An exposed phenylalanine sat on a helix at the heart of this site, with an isoleucine, a threonine and a glutamine nearby and acidic residues toward either end. The target was an RES domain-containing protein from Bacteroidota, and the binder was a 63-residue minibinder with two helices. All structures and binding effects described here, however believable, were computed and not measured.

Target sequence: MMLVYRIASCQHINDLSGKGAALYGGRWNSKDIHMVYTAESAALALLETVVHIGKIPERGYCMITIKIPSDKILRTKPDKLPADWHKNPAPDILKTFGDQYIDEGKYVAMQVPSVIMPEGHNFLLNPAHADFKKVKITAQRTLTIDERLLHARGIQ

Starting binder: LLSNMSREDQRRFHKRFRRFLRRRRAARRNGGSSGPHRGASPDAASAFMSFFRRMLRAFFDER

Co-folded model of the target and the binder:
Amino acid sequence: MMLVYRIASCQHINDLSGKGAALYGGRWNSKDIHMVYTAESAALALLETVVHIGKIPERGYCMITIKIPSDKILRTKPDKLPADWHKNPAPDILKTFGDQYIDEGKYVAMQVPSVIMPEGHNFLLNPAHADFKKVKITAQRTLTIDERLLHARGIQ
Amino acid sequence: LLSNMSREDQRRFHKRFRRFLRRRRAARRNGGSSGPHRGASPDAASAFMSFFRRMLRAFFDER
């Protein structure tokens, strides 16, 4: 078992269905593919949140600590990713990799490098995996984002 | 093959993959035990999946 971290609106923080990713798609998933994006550390989760803030949620941000199985993780080889994997817009092949990982159902999580800090990793959980029943939220708290981070983004 | 795909080629490959994936998910919803019989000759879809799985393995550290 290992710990991963997720920051989201407090209204939706306990929803581990992956429907947010399915609705919009992401770097590693197409629309209609359910995936839960988490980070290896709280600090990385915060960085991931701050760089993508558009509008601050009405009920604020919450953070959850999630305990996940560590024996069925698909780990990326960083040196084998396409050279432009970190660019915006992302190459579509990344969505293909994520979609197949979900559909195959062999792993409960996929470990990928963070675009924000490639030395760190994000863990993309498969809510449809048989071992997802072992995934547990072990802590939750409200999160006040440091005002200096918001000012750096031009957010009030 | 993989490292030489342009962004446009990746987009086309992904669209083809998504079409295959949608058909596969639909078949599972309709009772996956009644699919094509085992022993059917390999076809383009099977060859596509074998190639794709090999491509995927190149990017991941699998056991």

Each design changed the best binder so far, called the baseline, and was compared with it.

## Design 1

Changing arginine 7 to proline, in the binder's first helix, was predicted to be harmful. The arginine had formed a salt bridge with target Asp84, hydrogen-bonded to the backbone of Pro89 and rested on Pro91. Proline lacks those polar groups and can disturb a helix, which may explain why no reliable complex emerged.

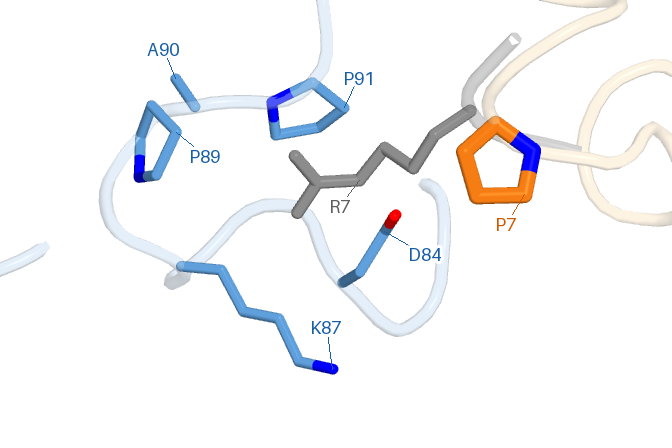
Arginine 7 to proline near target Asp84, Pro89 and Pro91, with the old side chain gray, the new one orange and target residues blue. Throughout, dashed lines are the polar contacts of just the one model drawn; the text follows the consensus of the predictions, so the two can differ.

## Design 2

Phenylalanine 17 to asparagine, phenylalanine 60 to tyrosine, aspartate 61 to glutamate and glutamate 62 to serine were together predicted to be harmful. Binder Phe17 had covered target Thr96, Asp99 and Gln100, while Phe60 had nestled among Leu74, Thr76, Phe97 and Met110. Both positions became more polar, but the uncertain model singled out neither.

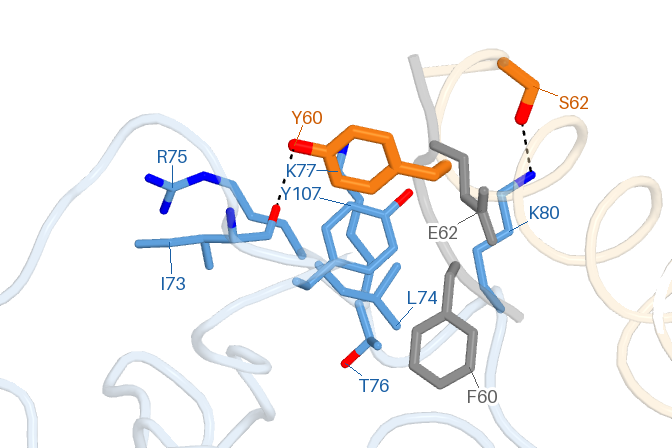
Phenylalanine 60 to tyrosine and glutamate 62 to serine near target Leu74, Thr76 and Tyr107.

## Design 3

Glutamine 10 to asparagine was predicted to be harmless, with no real gain either. Both amides lay against target Ile93 from the first helix, so glutamine's extra length seemed dispensable. The baseline kept glutamine.

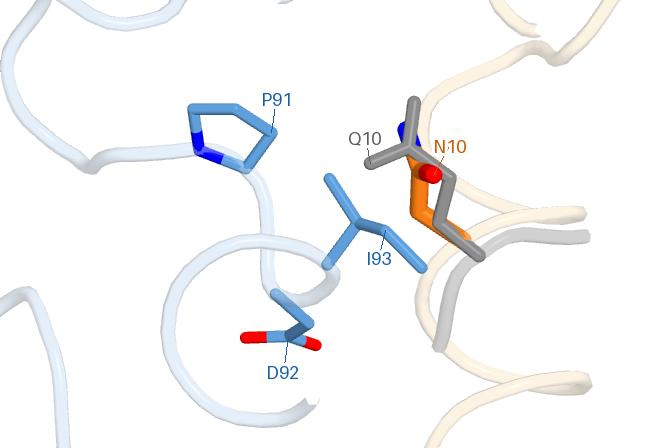
Glutamine 10 to asparagine beside target Pro91, Asp92 and Ile93.

## Design 4

On its own, phenylalanine 17 to asparagine was predicted to be harmful. The ring had spanned target Thr96, Asp99 and Gln100, and without it the binder found no dependable placement. These polar residues still offer carbon surface, which a short amide probably could not cover.

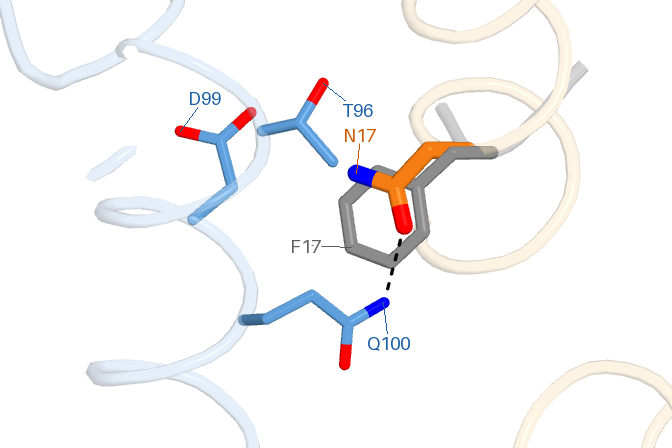
Phenylalanine 17 to asparagine facing target Thr96, Asp99 and Gln100.

## Design 5

Arginine 18 to glutamine, arginine 24 to methionine, arginine 28 to glycine and phenylalanine 59 to tyrosine were predicted to be harmful as a set. Binder Arg24 and Arg28 had formed salt bridges with target Asp103, and Arg18 had hydrogen-bonded to the Lys31 backbone. Losing these positive charges was a plausible cause, though the new contacts were unresolved.

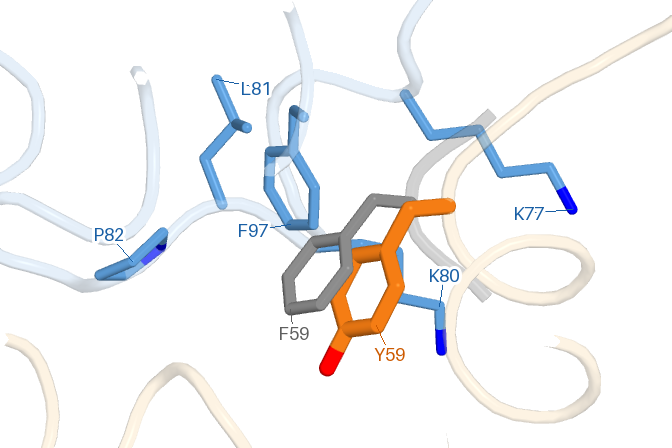
Phenylalanine 59 to tyrosine near target Lys77, Leu81 and Phe97.

## Design 6

The combination of arginine 18 to glutamate, phenylalanine 52 to glutamate, phenylalanine 59 to aspartate and glutamate 62 to aspartate was predicted to be very harmful. On the second helix, Phe52 had lain against target Thr96 and Gln100, and Phe59 against Leu81 and Phe97. No credible arrangement remained, perhaps because burying carboxylates on such surfaces is costly.

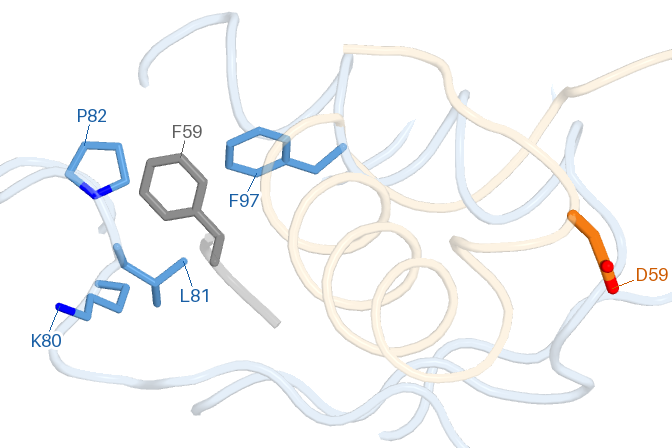
Phenylalanine 59 to aspartate, overlaid on the earlier pose, near target Leu81, Pro82 and Phe97.

## Design 7

Leucine 56 to phenylalanine, in the second helix, was predicted to be very helpful. The ring kept leucine's contacts with target Phe97 and Gln100 and also reached Leu74, while binder Phe52 gained contact with Phe97. The larger side chain apparently filled out the hydrophobic cluster. This became the baseline.

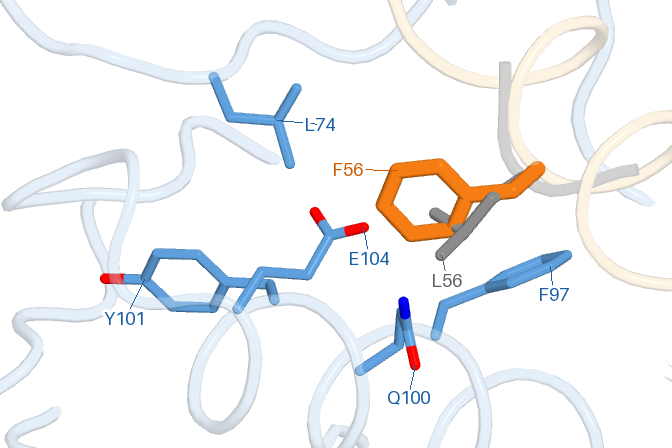
Leucine 56 to phenylalanine among target Leu74, Phe97 and Gln100.

## Design 8

Glutamine 10 to asparagine, arginine 25 to aspartate, phenylalanine 56 to leucine and aspartate 61 to methionine were jointly predicted to be very harmful. The model was unreliable, but the set undid the previous gain. It also put an acid where binder Arg25 had grazed target Asp32 and Asp103, inviting repulsion.

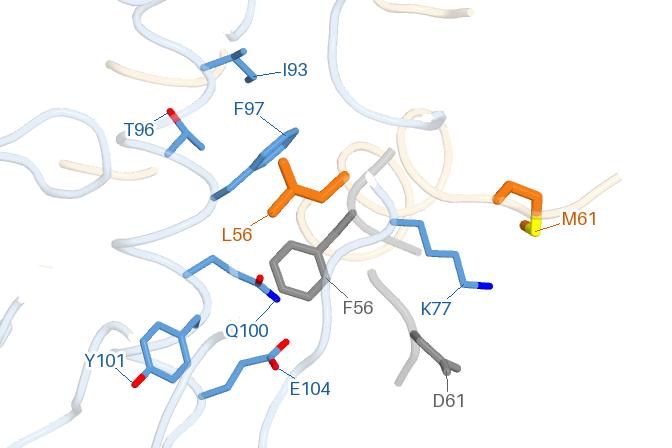
Phenylalanine 56 to leucine and aspartate 61 to methionine near target Lys77, Phe97 and Gln100.

## Design 9

Arginine 53 to asparagine, also in the second helix, was predicted to be harmful. The arginine's salt bridge with target Glu104 gave way to a faint contact with Gln100, and binder Arg57 lost its backbone hydrogen bond to target Lys77. These losses evidently outweighed relief from like charges, such as the nearby target Lys106.

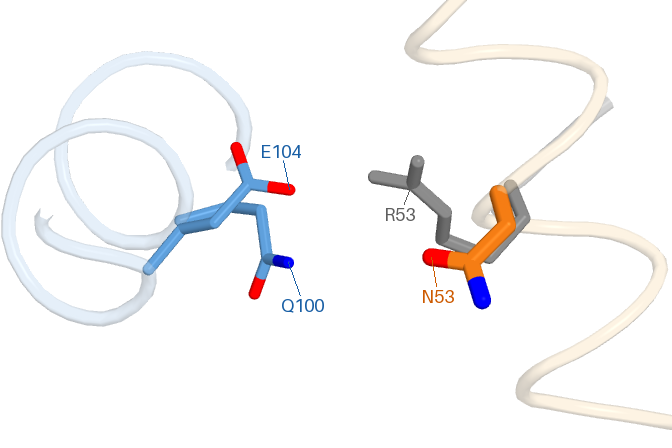
Arginine 53 to asparagine near target Gln100 and Glu104.

## Design 10

Arginine 28 to tyrosine, phenylalanine 52 to tyrosine, arginine 53 to lysine and aspartate 61 to phenylalanine were predicted to be very harmful together. The set removed the partner that position 28 had offered target Asp103, shortened the one facing Glu104 and added a hydroxyl near Phe97. The poorly defined complex left the main cause open.

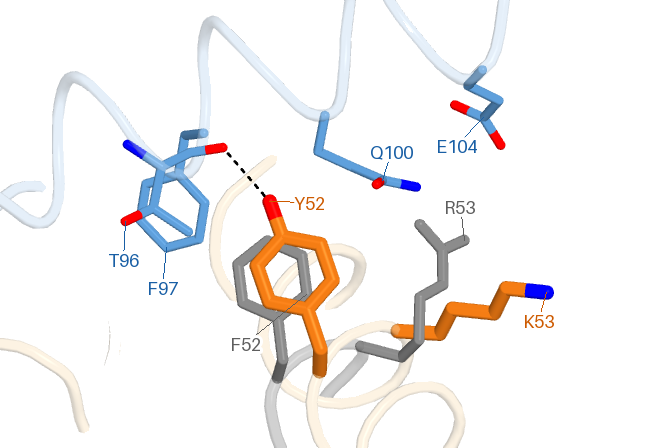
Phenylalanine 52 to tyrosine and arginine 53 to lysine near target Phe97, Gln100 and Glu104.

## Design 11

Histidine 14 to arginine, phenylalanine 17 to methionine, phenylalanine 56 to valine and phenylalanine 60 to tryptophan made a design predicted to be very harmful. Binder His14 had hydrogen-bonded to target Ser30 and Thr96, a fit that long arginine might not reproduce. Beside target Phe97, one side chain shrank and another grew. No trustworthy model separated these effects.

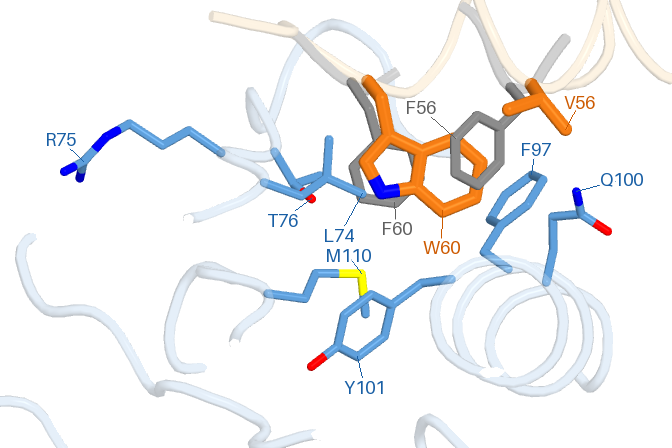
Phenylalanine 60 to tryptophan and phenylalanine 56 to valine near target Leu74, Phe97 and Met110.

## Design 12

Arginine 7 to lysine, phenylalanine 56 to leucine, aspartate 61 to glutamate and glutamate 62 to phenylalanine were predicted to be very harmful overall. Returning to leucine probably contributed, given design 7. Lysine might also struggle to reach target Asp84 and Pro89 at once, as arginine had, but its placement was uncertain.

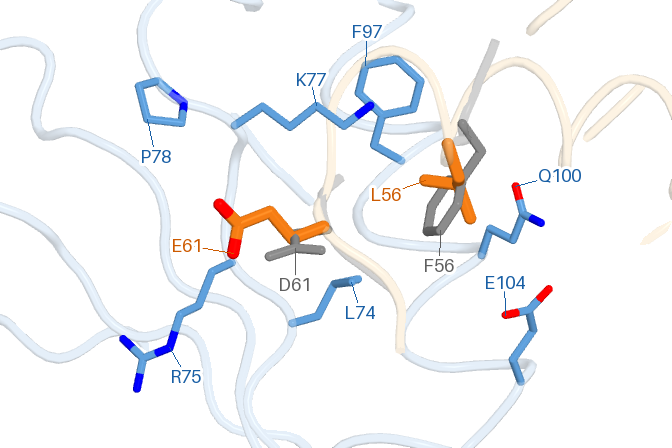
Phenylalanine 56 to leucine and aspartate 61 to glutamate near target Leu74, Arg75 and Phe97.

## Design 13

Arginine 7 to glutamine, with phenylalanines 17, 52 and 59 each changed to tyrosine, was predicted to be very harmful. Glutamine could not keep the salt bridge with target Asp84, and the rings facing target Thr96 and Phe97 gained hydroxyls. With no convincing complex, the loss could not be assigned to any one change.

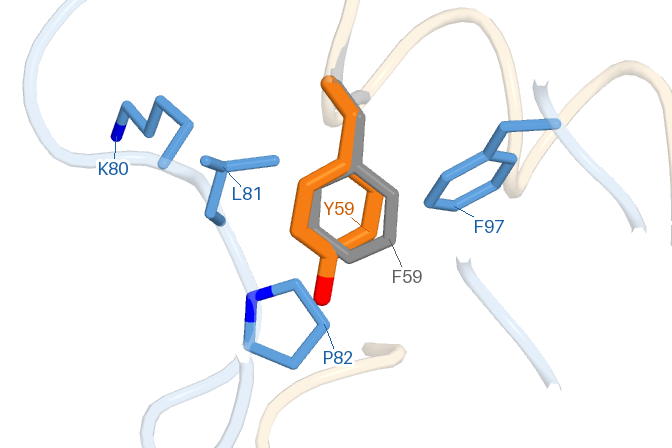
Phenylalanine 59 to tyrosine beside target Lys80, Leu81, Pro82 and Phe97.

## Design 14

Leucine 1 to aspartate, phenylalanine 13 to valine, arginine 25 to phenylalanine and arginine 57 to glutamate were collectively predicted to be very harmful. Val13 kept target Ile93 but lost Thr96, Phe25 made no lasting contact, and Glu57 lost the backbone hydrogen bond to target Lys77. Position 1 stayed clear, and binder Phe56 gained target Tyr101. These modest shifts did not fully explain the drop.

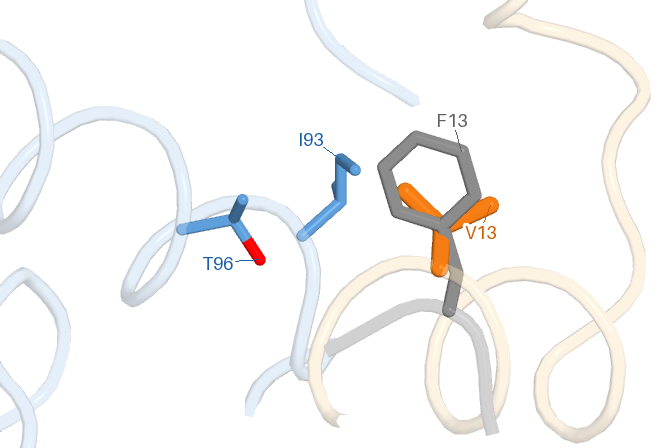
Phenylalanine 13 to valine beside target Ile93 and Thr96.

## Design 15

Arginine 11 to methionine, arginine 18 to histidine, arginine 25 to tyrosine and arginine 63 to glutamate were predicted to be very harmful in combination. In the baseline, Arg18 had paired with target Asp99, while Arg11 and Arg25 had brushed other aspartates. Stripping positive charge from a binder facing this acidic surface may be why it no longer settled clearly.

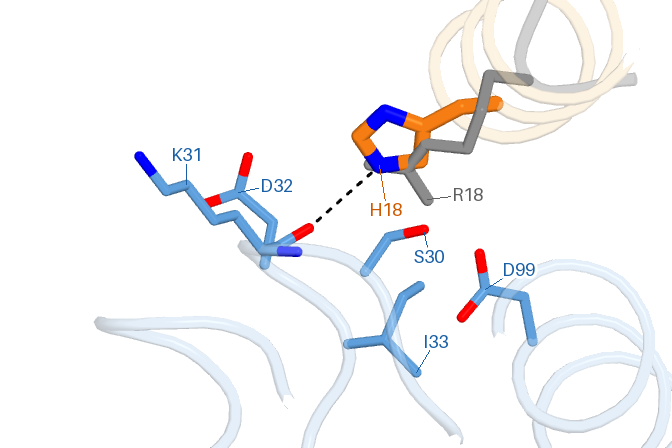
Arginine 18 to histidine near target Ser30, Lys31 and Asp99.

## Design 16

Phenylalanine 60 to arginine, just past the second helix, was predicted to be harmful. Arginine kept target Leu74 and hydrogen-bonded to Tyr107, but gave up Thr76, Phe97 and Met110. The interface shifted, with binder Phe59 meeting target Trp28 and binder Arg53 losing Glu104. A charged group seemed a poor fit for this largely nonpolar pocket.

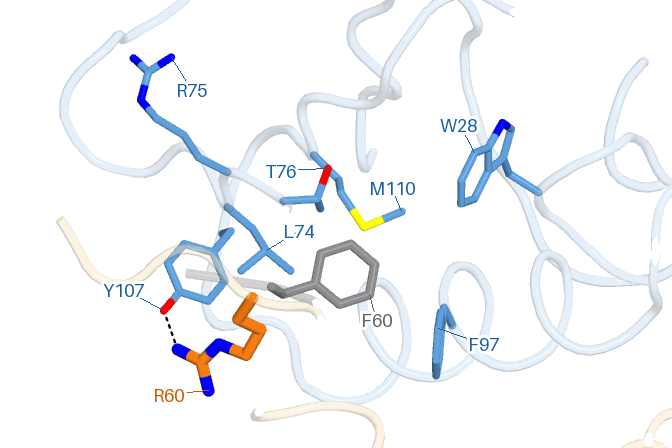
Phenylalanine 60 to arginine among target Leu74, Phe97, Tyr107 and Met110.

## Design 17

Glutamine 10 to valine, phenylalanine 17 to tyrosine, phenylalanine 56 to methionine and alanine 58 to histidine were together predicted to be helpful, and became the baseline. Tyr17 preserved the ring's packing and added hydrogen bonds to the side chain and backbone of target Gln100. Val10 touched target Asp92 as well as Ile93. Met56 retained only target Phe97, His58 stayed peripheral, and binder Phe13 lost target Thr96. The added hydrogen bonds offered a likely explanation, though no change was isolated.

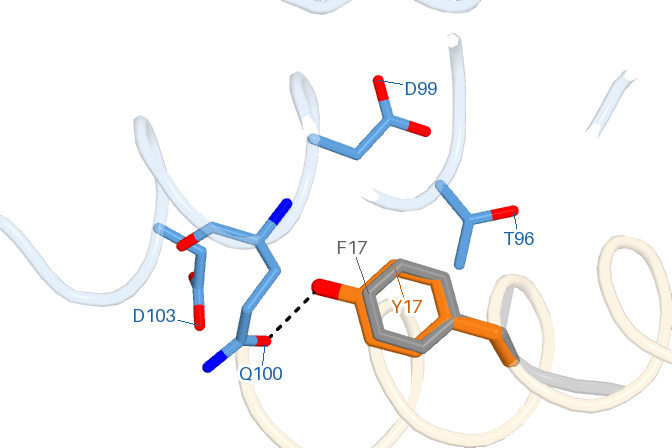
Phenylalanine 17 to tyrosine against target Thr96, Asp99 and Gln100.

## Design 18

Leucine 2 to glutamine, arginine 24 to glutamine, histidine 58 to glutamate and phenylalanine 60 to leucine were predicted to be very harmful as a group. Binder Leu2 had rested on target Pro82 and Ile93, and Arg24 had engaged Gln100 and Asp103. Leucine at position 60 may have underfilled the pocket, but the model was too uncertain to tell.

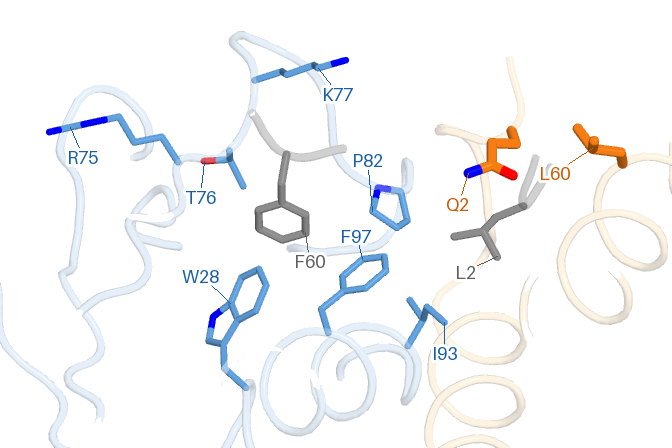
Phenylalanine 60 to leucine and leucine 2 to glutamine, overlaid on the earlier pose, near target Thr76, Pro82, Ile93 and Phe97.

## Design 19

Phenylalanine 20 to serine, glycine 32 to leucine, phenylalanine 52 to valine and phenylalanine 59 to tyrosine were jointly predicted to be helpful, and were kept. Positions 20 and 32 stayed off the target, Val52 held only target Gln100, and Tyr59 preserved the old ring's contacts. Binder Met56 gained target Gln100 and His58 gained a backbone hydrogen bond to Lys77, while Leu2 lost Pro82 and Arg24 lost its hydrogen bond to Gln100. The contacts gave no clear reason for the gain. Still, tyrosine 59, present in designs 5 and 13, could evidently be accommodated.

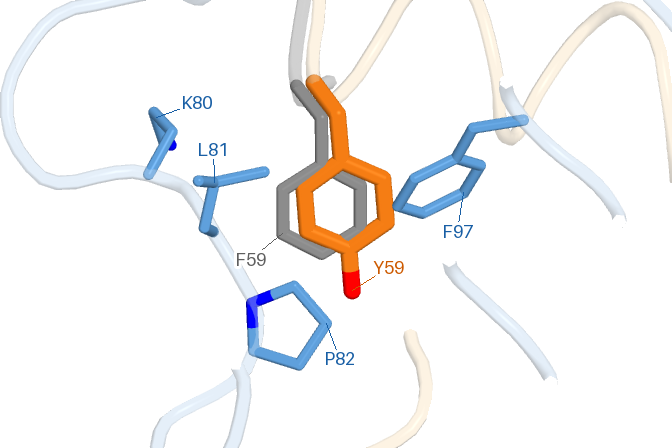
Phenylalanine 59 to tyrosine against target Lys80, Leu81, Pro82 and Phe97.

## What the predictions favored

Design 19 was the best overall, with a confidently modelled interface and predicted binding far better than the start. It carried Val10, Tyr17, Ser20, Leu32, Val52, Met56, His58 and Tyr59.

Its sequence: LLSNMSREDVRRFHKRYRRSLRRRRAARRNGLSSGPHRGASPDAASAFMSFVRRMMRHYFDER

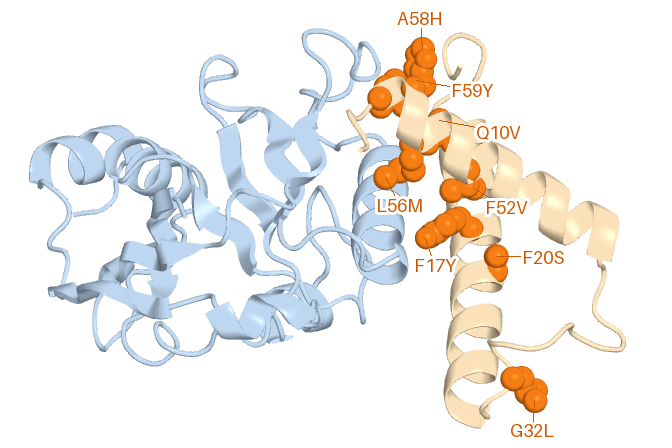
The final complex, with the target pale blue, the binder pale orange and side chains differing from the start as orange spheres.

The predictions favored nonpolar cover around target Phe97: phenylalanine at binder position 60, phenylalanine or tyrosine at 59, and phenylalanine or, alongside other changes, methionine at 56. Binder Tyr59 and Asp61 also made backbone hydrogen bonds with target Lys77 and Arg75. Along the first helix, position 17 suited an aromatic ring, with tyrosine adding hydrogen bonds to target Gln100, while His14 engaged Ser30 and Thr96. Positions 10 and 52 tolerated smaller side chains.

Around that core, the models favored binder arginines at 7, 18, 24 and 28, facing target Asp84, Asp99 and Asp103. Arg53 also seemed worth keeping, although its salt bridge with target Glu104 was not among the final contacts. The clearest changes to avoid were proline at 7, asparagine at 17 or 53, and arginine at 60. Evidence from combined changes also weighed against acids in the hydrophobic cluster and against removing several arginines at once.